The target is the arginine/ornithine transport operon protein Aot from *Pseudomonas amygdali*; the stretch used here may be a single domain of it.

Target sequence: MAAVEPVTTPVGGLLVFCAMPGEHVEAGQLIAEVIDPISDTVACIHALNAGLLYARSLRRMATAGMVIAHIAGTQAYRSGYLLSP

The binder is a minibinder of 86 residues, built from helices joined by short loops.

Starting design: SLRAELERFAGLRSYADRRRMVAERLRSPADVARYKAEFRELVEEFEDDQARELLRMFEGAPPGTRTVEYIALVLFQQLVDVEARQ

The site on the target is a nonpolar strand surface with charged borders. Leu14, Leu15, Val16 and Phe17 run along one strand, with Ile35 and Val42 on neighboring strands. Glu33, Asp36 and Asp40 supply negative charge, while Arg56, Arg59 and Arg60 supply positive charge. Cys18, Met20, Pro37, Leu58 and Met61 lie in the adjoining loops.

The starting binder meets this surface with helices 2, 4 and 5. From helix 2, its Tyr15 packs on the target's Val16 and Cys18, and its Arg19 forms a salt bridge with Glu33. From helix 4, Gln50 hydrogen-bonds to the backbone of Leu58 and Arg60, Leu54 packs on Arg60, and Met57 packs on Leu14 and Met61. Helix 5 contributes most: Thr67 at Pro37 and Asp40, Tyr70 on Ile35 and Val42, Leu73 on Val16, Val74 on Leu14, Val16 and Arg60, and Gln78 and Asp81 both bonded to Arg60.

Structures and outcomes alike are computed, not measured: each verdict reflects how favorably a structure prediction model judges the mutant's interface. The starting design is the first reference, and a mutant takes its place only when predicted to bind better.

The first mutant combines arginine 19 to phenylalanine, glutamine 50 to asparagine and glutamate 53 to aspartate; it is predicted to bind the target worse, and the starting design remains the reference. In the reference, Arg19 pairs with the target's Glu33, Gln50 holds the backbone of Leu58 and Arg60, and Glu53 has no steady partner. In the mutant, none of the three new side chains is placed with confidence. Phenylalanine carries no charge to offer Glu33, which may be part of the loss, but the mutations are not separated.

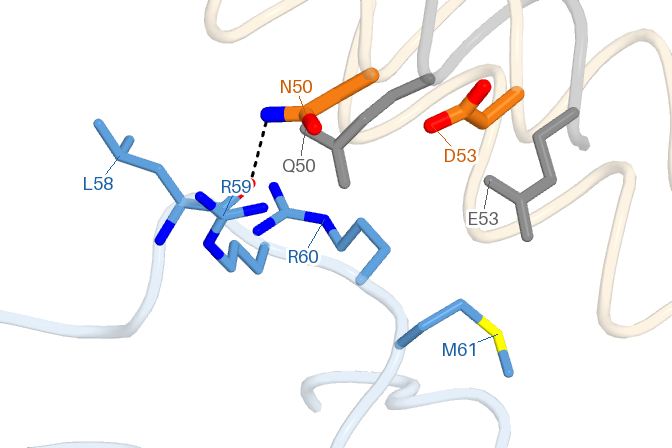
Glutamine 50 to asparagine and glutamate 53 to aspartate near the target's Leu58, Arg59, Arg60 and Met61, with the old side chains gray, the new ones orange and the target's residues blue. Only one of the repeated predictions is pictured each time, with dashes for its possible hydrogen bonds; the text goes by what most predictions agree on, which may be fewer bonds.

Arginine 66 to asparagine, at the start of helix 5, is evaluated next for its effect on binding, and the predicted call is favorable; this mutant becomes the reference. Arg66 makes only slight contact with the target's Asp40 and Val42. Asn66 packs on both, its side chain hydrogen-bonds to the backbone of Asp40, and its own backbone bonds to Asp40 as well. The likely reason is that a short amide can hydrogen-bond close to the strand, where the long arginine finds no firm hold. As the only mutation, it earns the gain itself.

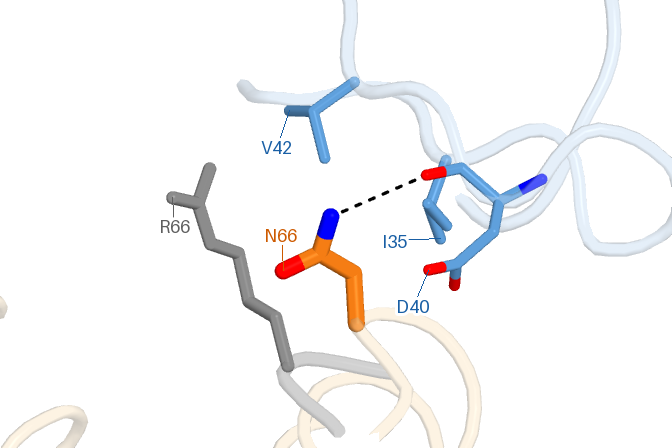
Arginine 66 to asparagine beside the target's Ile35, Asp40 and Val42.

With threonine 65 to serine, in the loop just before helix 5, the overall complex is predicted to be more loosely bound, and the reference stays. Thr65 packs on the target's Asp40; Ser65 has no steady contact. The bonds that the binder's Asn66 and the backbone of Thr67 make to Asp40 disappear too, while Gln78 gains packing on Arg60. Serine lacks threonine's methyl group, so it probably has less surface to rest on Asp40, and the neighboring contacts seem to loosen with it.

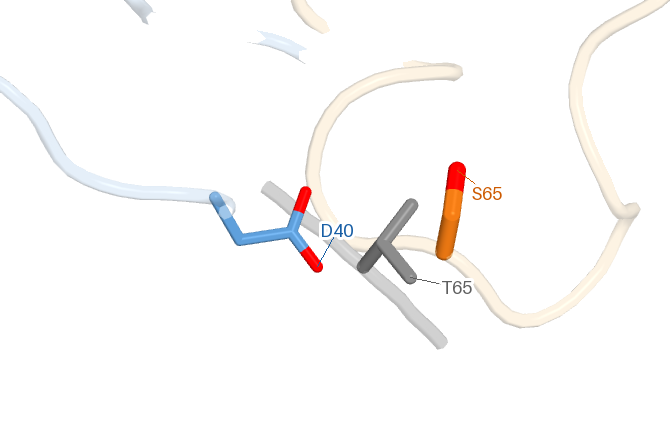
Threonine 65 to serine beside the target's Asp40.

Per the model, tyrosine 15 to phenylalanine together with glutamate 47 to glycine probably impairs recognition of the target, so the reference is unchanged. In the reference, Tyr15 packs on the target's Val16, Cys18 and Glu33 and hydrogen-bonds to Glu33. Phe15 keeps Val16 and Cys18 and adds Phe17, but loses Glu33. Residue 47, in a loop, has no steady target contact before or after. Elsewhere, Met57 gains Leu14 and Gln78 gains Arg60, while the side-chain and backbone bonds of Asn66 to Asp40 are lost. The missing hydroxyl plausibly matters, since phenylalanine cannot hydrogen-bond to Glu33.

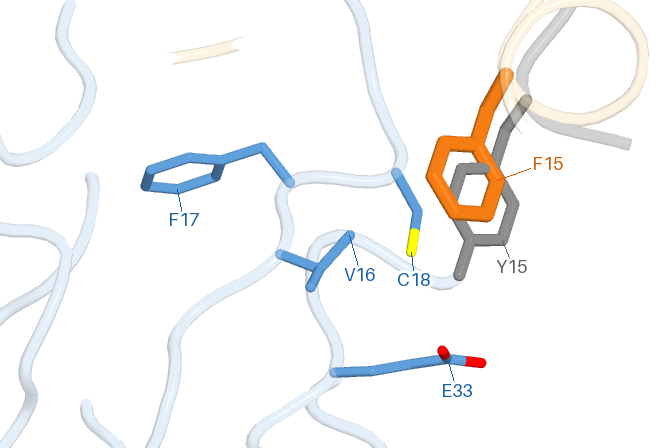
Tyrosine 15 to phenylalanine beside the target's Val16, Phe17, Cys18 and Glu33.

Serine 1 to arginine, tyrosine 70 to arginine and isoleucine 71 to alanine are introduced together, and the change seems to help, by prediction; this mutant is carried forward as the reference. Residue 1 touches nothing steadily in either version. Tyr70 packs on the target's Val16, Glu33, Ile35 and Val42 and hydrogen-bonds to Glu33. Arg70 keeps Val16 and Ile35 and forms a salt bridge with Glu33. Ala71 retains only a trace of Ile71's packing on Leu14, while the binder's Met57 gains contact there and Leu73 loses Val16. Opposite charges at Glu33 may account for some of the gain, though no single mutation can claim it.

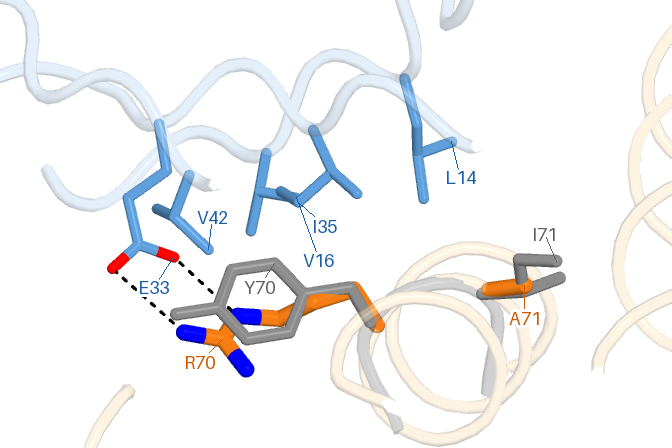
Tyrosine 70 to arginine and isoleucine 71 to alanine beside the target's Leu14, Val16, Glu33, Ile35 and Val42.

The mutant with arginine 19 to alanine and glutamine 78 to asparagine is predicted to bind the target worse, and the reference holds. Arg19 loses its salt bridge with the target's Glu33, since alanine has neither charge nor reach. Asn78 still hydrogen-bonds to Arg60, as Gln78 does. On helix 4, the unmutated Gln50 loses its bond to the backbone of Leu58. The missing charge pair is the clearest candidate for the decline, but the shorter side chain at 78 cannot be excluded.

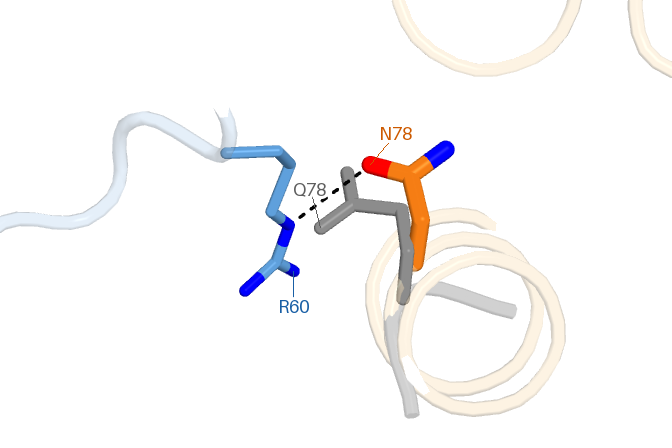
Glutamine 78 to asparagine beside the target's Arg60.

Glutamine 50 to leucine, methionine 57 to leucine and aspartate 81 to arginine are evaluated as a set, and the predicted call is strongly unfavorable; the reference stays. Gln50 bonds to the backbone of the target's Leu58 and Arg60, Met57 packs on Leu14, Pro37 and Met61, and Asp81 forms salt bridges with Arg56 and Arg60. None of the replacements is confidently positioned. Arginine at 81 brings positive charge toward two target arginines, so repulsion probably contributes, although the three mutations are not told apart.

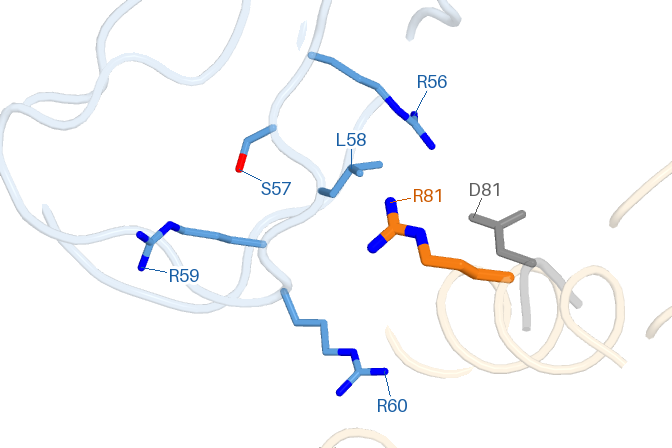
Aspartate 81 to arginine near the target's Arg56, Ser57, Leu58, Arg59 and Arg60.

With glutamate 53 to leucine, leucine 54 to phenylalanine and valine 74 to tyrosine, the overall complex is predicted to be much more loosely bound, and the reference remains. Glu53 makes only slight contact with the target's Met61, and Leu54 packs on Arg60. Val74, in the middle of helix 5, packs on Leu14, Val16 and Arg60. The model finds no reliable placement for any of the three new residues. Two of them are large aromatics replacing smaller side chains, so crowding is a reasonable suspicion, but not a proven one.

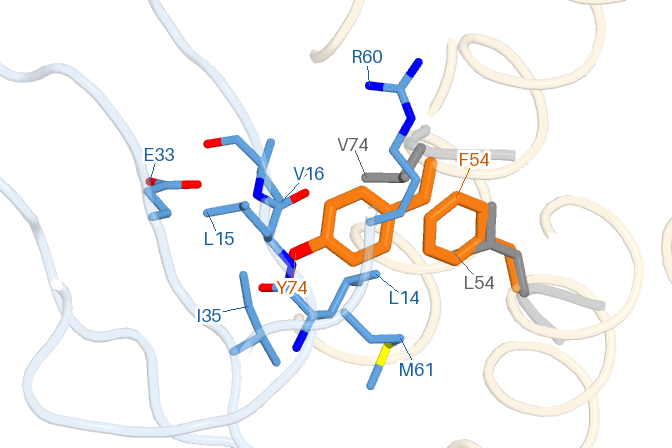
Valine 74 to tyrosine and leucine 54 to phenylalanine, laid onto the earlier design's pose, near the target's Leu14, Leu15, Val16, Glu33, Ile35, Arg60 and Met61.

Per the model, arginine 19 to histidine with threonine 67 to asparagine probably impairs recognition of the target severely, leaving the reference in place. Arg19 holds the target's Glu33 through a salt bridge. Thr67 packs on Pro37 and hydrogen-bonds to Asp40 through both its side chain and its backbone. In the mutant, neither His19 nor Asn67 settles into a dependable position. Asparagine has no methyl group to set against nonpolar Pro37, which may be one cause; the share owed to histidine is unknown.

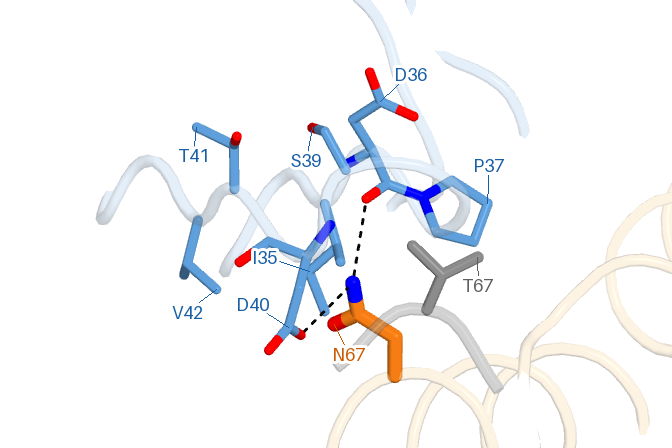
Threonine 67 to asparagine near the target's Ile35, Asp36, Pro37, Ser39, Asp40, Thr41 and Val42.

Tyrosine 15 to alanine and arginine 70 to glutamine are made together, and the change seems to hurt badly, again by prediction; the reference is kept. Tyr15 packs on the target's Val16 and Cys18 and hydrogen-bonds to Glu33, whereas Ala15 keeps only Cys18. Arg70 packs on Val16 and Ile35 and pairs with Glu33, whereas Gln70 keeps only Ile35. Gln50 also loses its bond to the backbone of Leu58. Both mutations remove a partner of Glu33, and neutral glutamine cannot form a salt bridge, so weaker recognition of that charge is a likely factor.

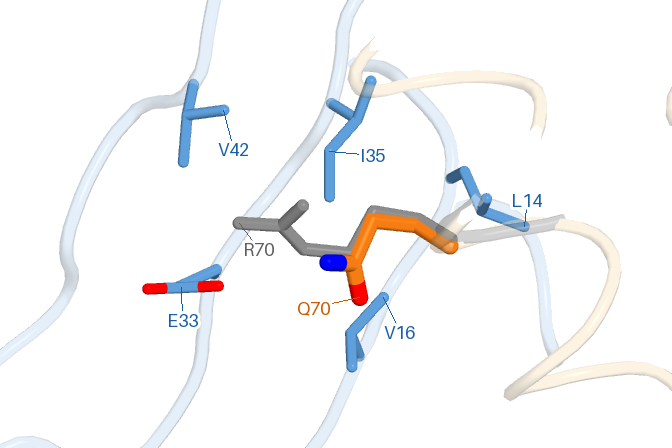
Arginine 70 to glutamine beside the target's Leu14, Val16, Glu33, Ile35 and Val42.

The glutamine 50 to leucine, alanine 71 to leucine mutant is predicted to bind the target worse, and the reference does not change. Gln50 hydrogen-bonds to the backbone of the target's Leu58 and Arg60; Leu50 merely packs on Arg60. Leu71 packs on Leu14, which Ala71 touches only lightly, but Met57 gives up Leu14 and Pro37. A nonpolar leucine cannot replace the hydrogen bonds of Gln50, a probable contributor, though the disturbance around Met57 may count as well.

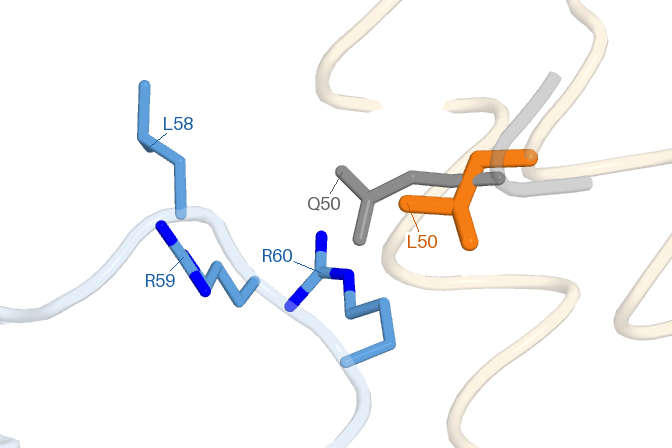
Glutamine 50 to leucine beside the target's Leu58, Arg59 and Arg60.

Threonine 65 to serine returns, now on the newer reference, and the predicted call is neutral; with no gain, the reference stays. Ser65 makes lighter contact with the target's Asp40 than Thr65 does, and Tyr15 loses its packing on Val16. This time the bonds from Asn66 and Thr67 to Asp40 survive, which may be why a mutation that costs binding on the earlier reference costs little here.

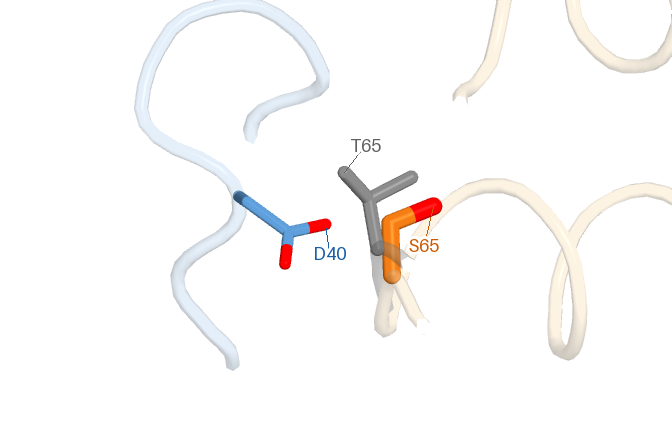
Threonine 65 to serine, on the newer reference, beside the target's Asp40.

With glutamate 53 to glutamine, valine 74 to leucine and glutamine 78 to valine, the overall complex is predicted to be much more loosely bound, and the reference holds. Residue 53 touches the target's Met61 only slightly in either form. Leu74 keeps Val74's packing on Leu14, Val16 and Arg60. Val78 packs on Arg60 but, being nonpolar, cannot keep the hydrogen bond of Gln78. Farther off, Tyr15 loses Val16 and its bond to Glu33, and Gln50 loses the backbone of Leu58. The lost polar contacts fit the decline, but do not show which mutation begins it.

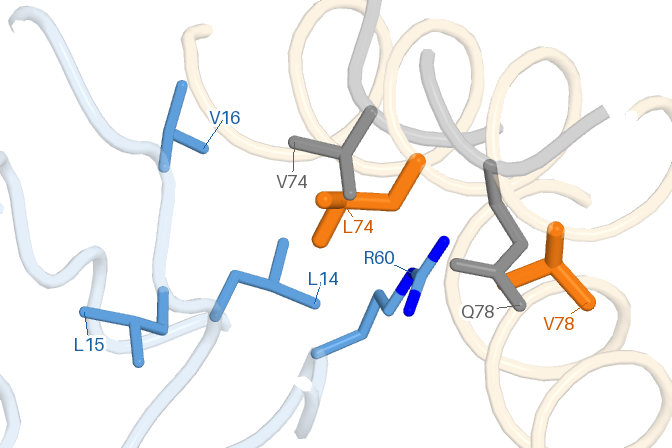
Valine 74 to leucine and glutamine 78 to valine beside the target's Leu14, Leu15, Val16 and Arg60.

Per the model, valine 74 to phenylalanine, made alone, probably impairs recognition of the target severely; the reference is unchanged. Val74 packs on the target's Leu14, Val16 and Arg60, while Phe74 has no trustworthy placement. Phenylalanine is nonpolar like valine but much larger, so size, rather than polarity, is the likelier problem. Here the loss belongs to position 74 alone.

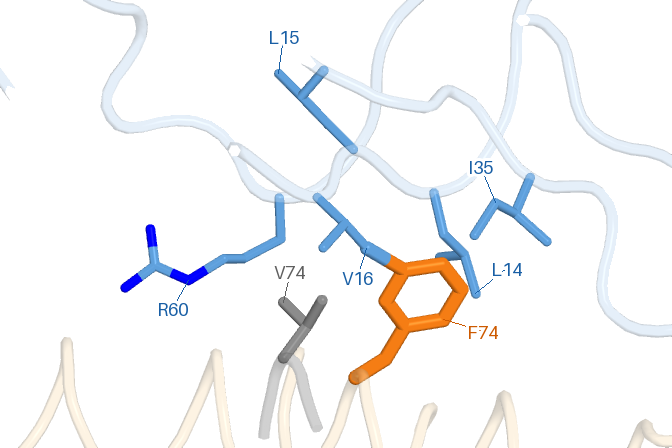
Valine 74 to phenylalanine near the target's Leu14, Leu15, Val16, Ile35 and Arg60.

Methionine 57 to isoleucine, threonine 65 to serine and alanine 71 to glutamate are combined, and the change seems to hurt greatly, as predicted by the model; the reference remains. Met57 packs on the target's Leu14, Pro37 and Met61, Thr65 packs on Asp40, and Ala71 lightly touches Leu14. All three replacements lack a confident position. Glutamate places a charge near nonpolar Leu14, a plausible handicap, but the loss cannot be divided among the mutations.

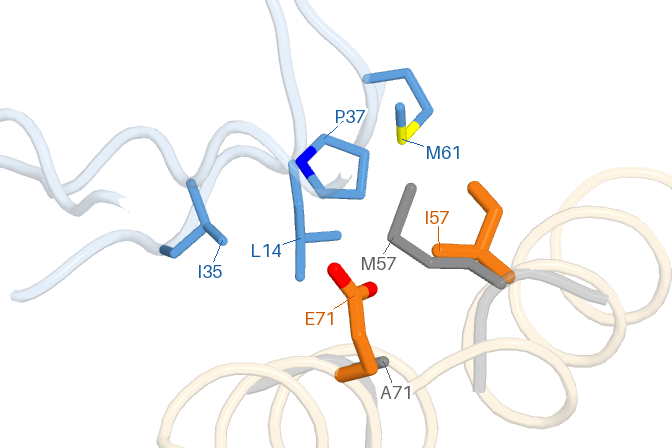
Methionine 57 to isoleucine and alanine 71 to glutamate, laid onto the earlier design's pose, near the target's Leu14, Ile35, Pro37 and Met61.

The mutant with arginine 18 to glutamine and valine 74 to threonine is predicted to bind the target better, and it becomes the reference. Arg18 has no steady contact; Gln18 lightly touches the target's Phe17 and Met20. Thr74 still packs on Leu14 and Val16, and adds hydrogen bonds to the backbone of Leu15 and to Arg60. Tyr15 gains packing on Glu33, and Gln50 on Arg59 and Arg60, while Arg19 loses its salt bridge with Glu33 and Gln78 its bond to Arg60. Threonine is close to valine in size but carries a hydroxyl, which probably helps, though glutamine 18 may share the credit.

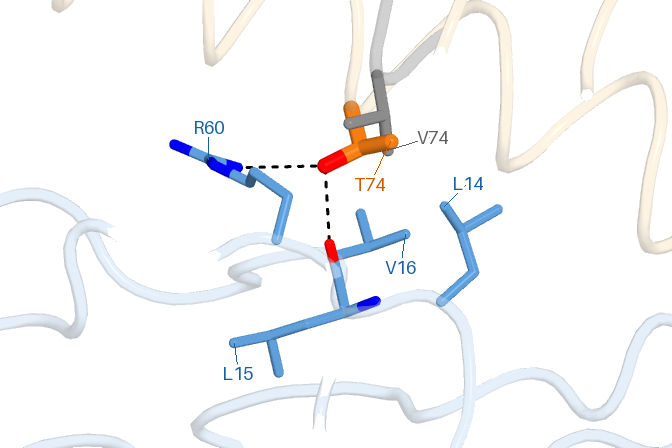
Valine 74 to threonine beside the target's Leu14, Leu15, Val16 and Arg60.

Leucine 54 to isoleucine, threonine 67 to serine and arginine 70 to lysine are evaluated together, and the predicted call is unfavorable; the reference stays. Ile54 keeps the target's Arg60 and adds Leu14. Lys70 keeps Val16, Ile35 and the salt bridge with Glu33. Ser67 keeps both bonds to Asp40 but loses Pro37, perhaps because it lacks threonine's methyl group. Leu73 gains Val16 and Gln78 regains its bond to Arg60, so the contacts explain the decline only in part.

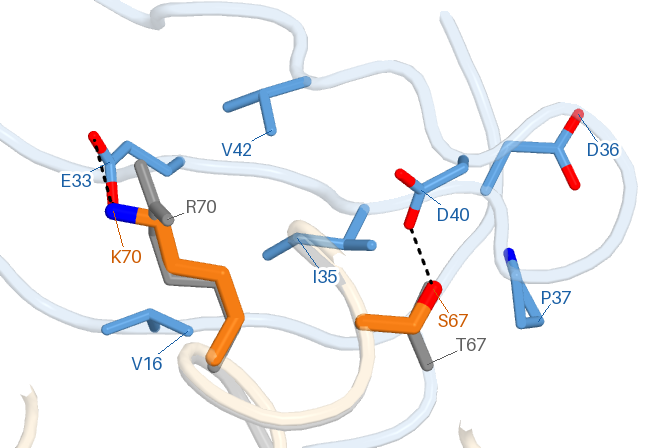
Arginine 70 to lysine and threonine 67 to serine near the target's Val16, Glu33, Ile35, Asp36, Pro37, Asp40 and Val42.

The best design overall is therefore the mutant that brought in glutamine 18 and threonine 74. It differs from the start at six positions: arginine 1, glutamine 18, asparagine 66, arginine 70, alanine 71 and threonine 74. It is predicted to bind far better than the starting design, with a confidently modelled interface; whether it binds in reality is unknown.

Final design: RLRAELERFAGLRSYADQRRMVAERLRSPADVARYKAEFRELVEEFEDDQARELLRMFEGAPPGTNTVERAALTLFQQLVDVEARQ

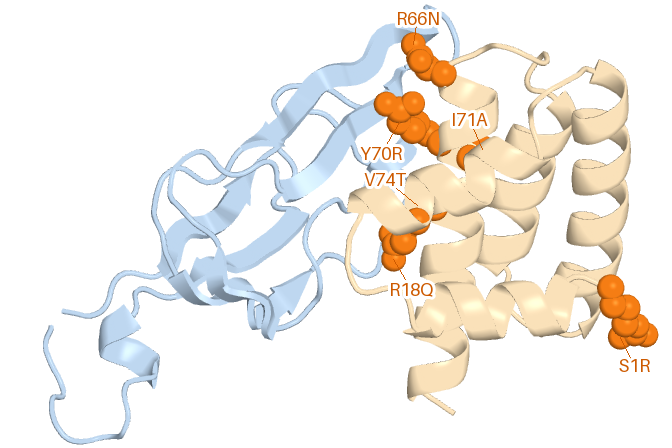
The whole final complex, with the target in pale blue, the binder in pale orange and the side chains that differ from the start as orange spheres.

What this target wants, as far as the predictions go, is a helix 5 that mixes small, polar and charged side chains. At position 66, asparagine is favored for its hold on the target's Asp40; this is the clearest gain, since it was tested alone. At 67, threonine serves both Pro37 and Asp40, and mutants with asparagine or serine there fare worse, always in company. At 65, threonine is equal to or better than serine. Position 74 calls for a compact side chain, preferably one that can hydrogen-bond: threonine appears in a better mutant, phenylalanine alone is very harmful, and tyrosine and leucine occur only in much weaker combinations.

The target's Glu33 favors a positive partner at 70. Arginine is the best choice seen; glutamine and lysine both appear in weaker mutants, although lysine keeps the salt bridge. Tyrosine at 15 supports the same region, and phenylalanine or alanine there accompanies losses. Arginine 19 is less certain: replacing it always coincides with weaker predicted binding, yet the best design does without its salt bridge.

Around the target's arginines, the predictions favor keeping glutamine at 50 for the backbone of Leu58 and Arg60, and aspartate at 81 for Arg56 and Arg60. Methionine at 57 suits the nonpolar patch of Leu14, Pro37 and Met61. Changes at these three positions were tried only in combinations, all of them worse, so the advice is cautious. What to avoid is bulk at 74, and, more tentatively, positive charge at 81 and nonpolar replacements for the glutamine at 50.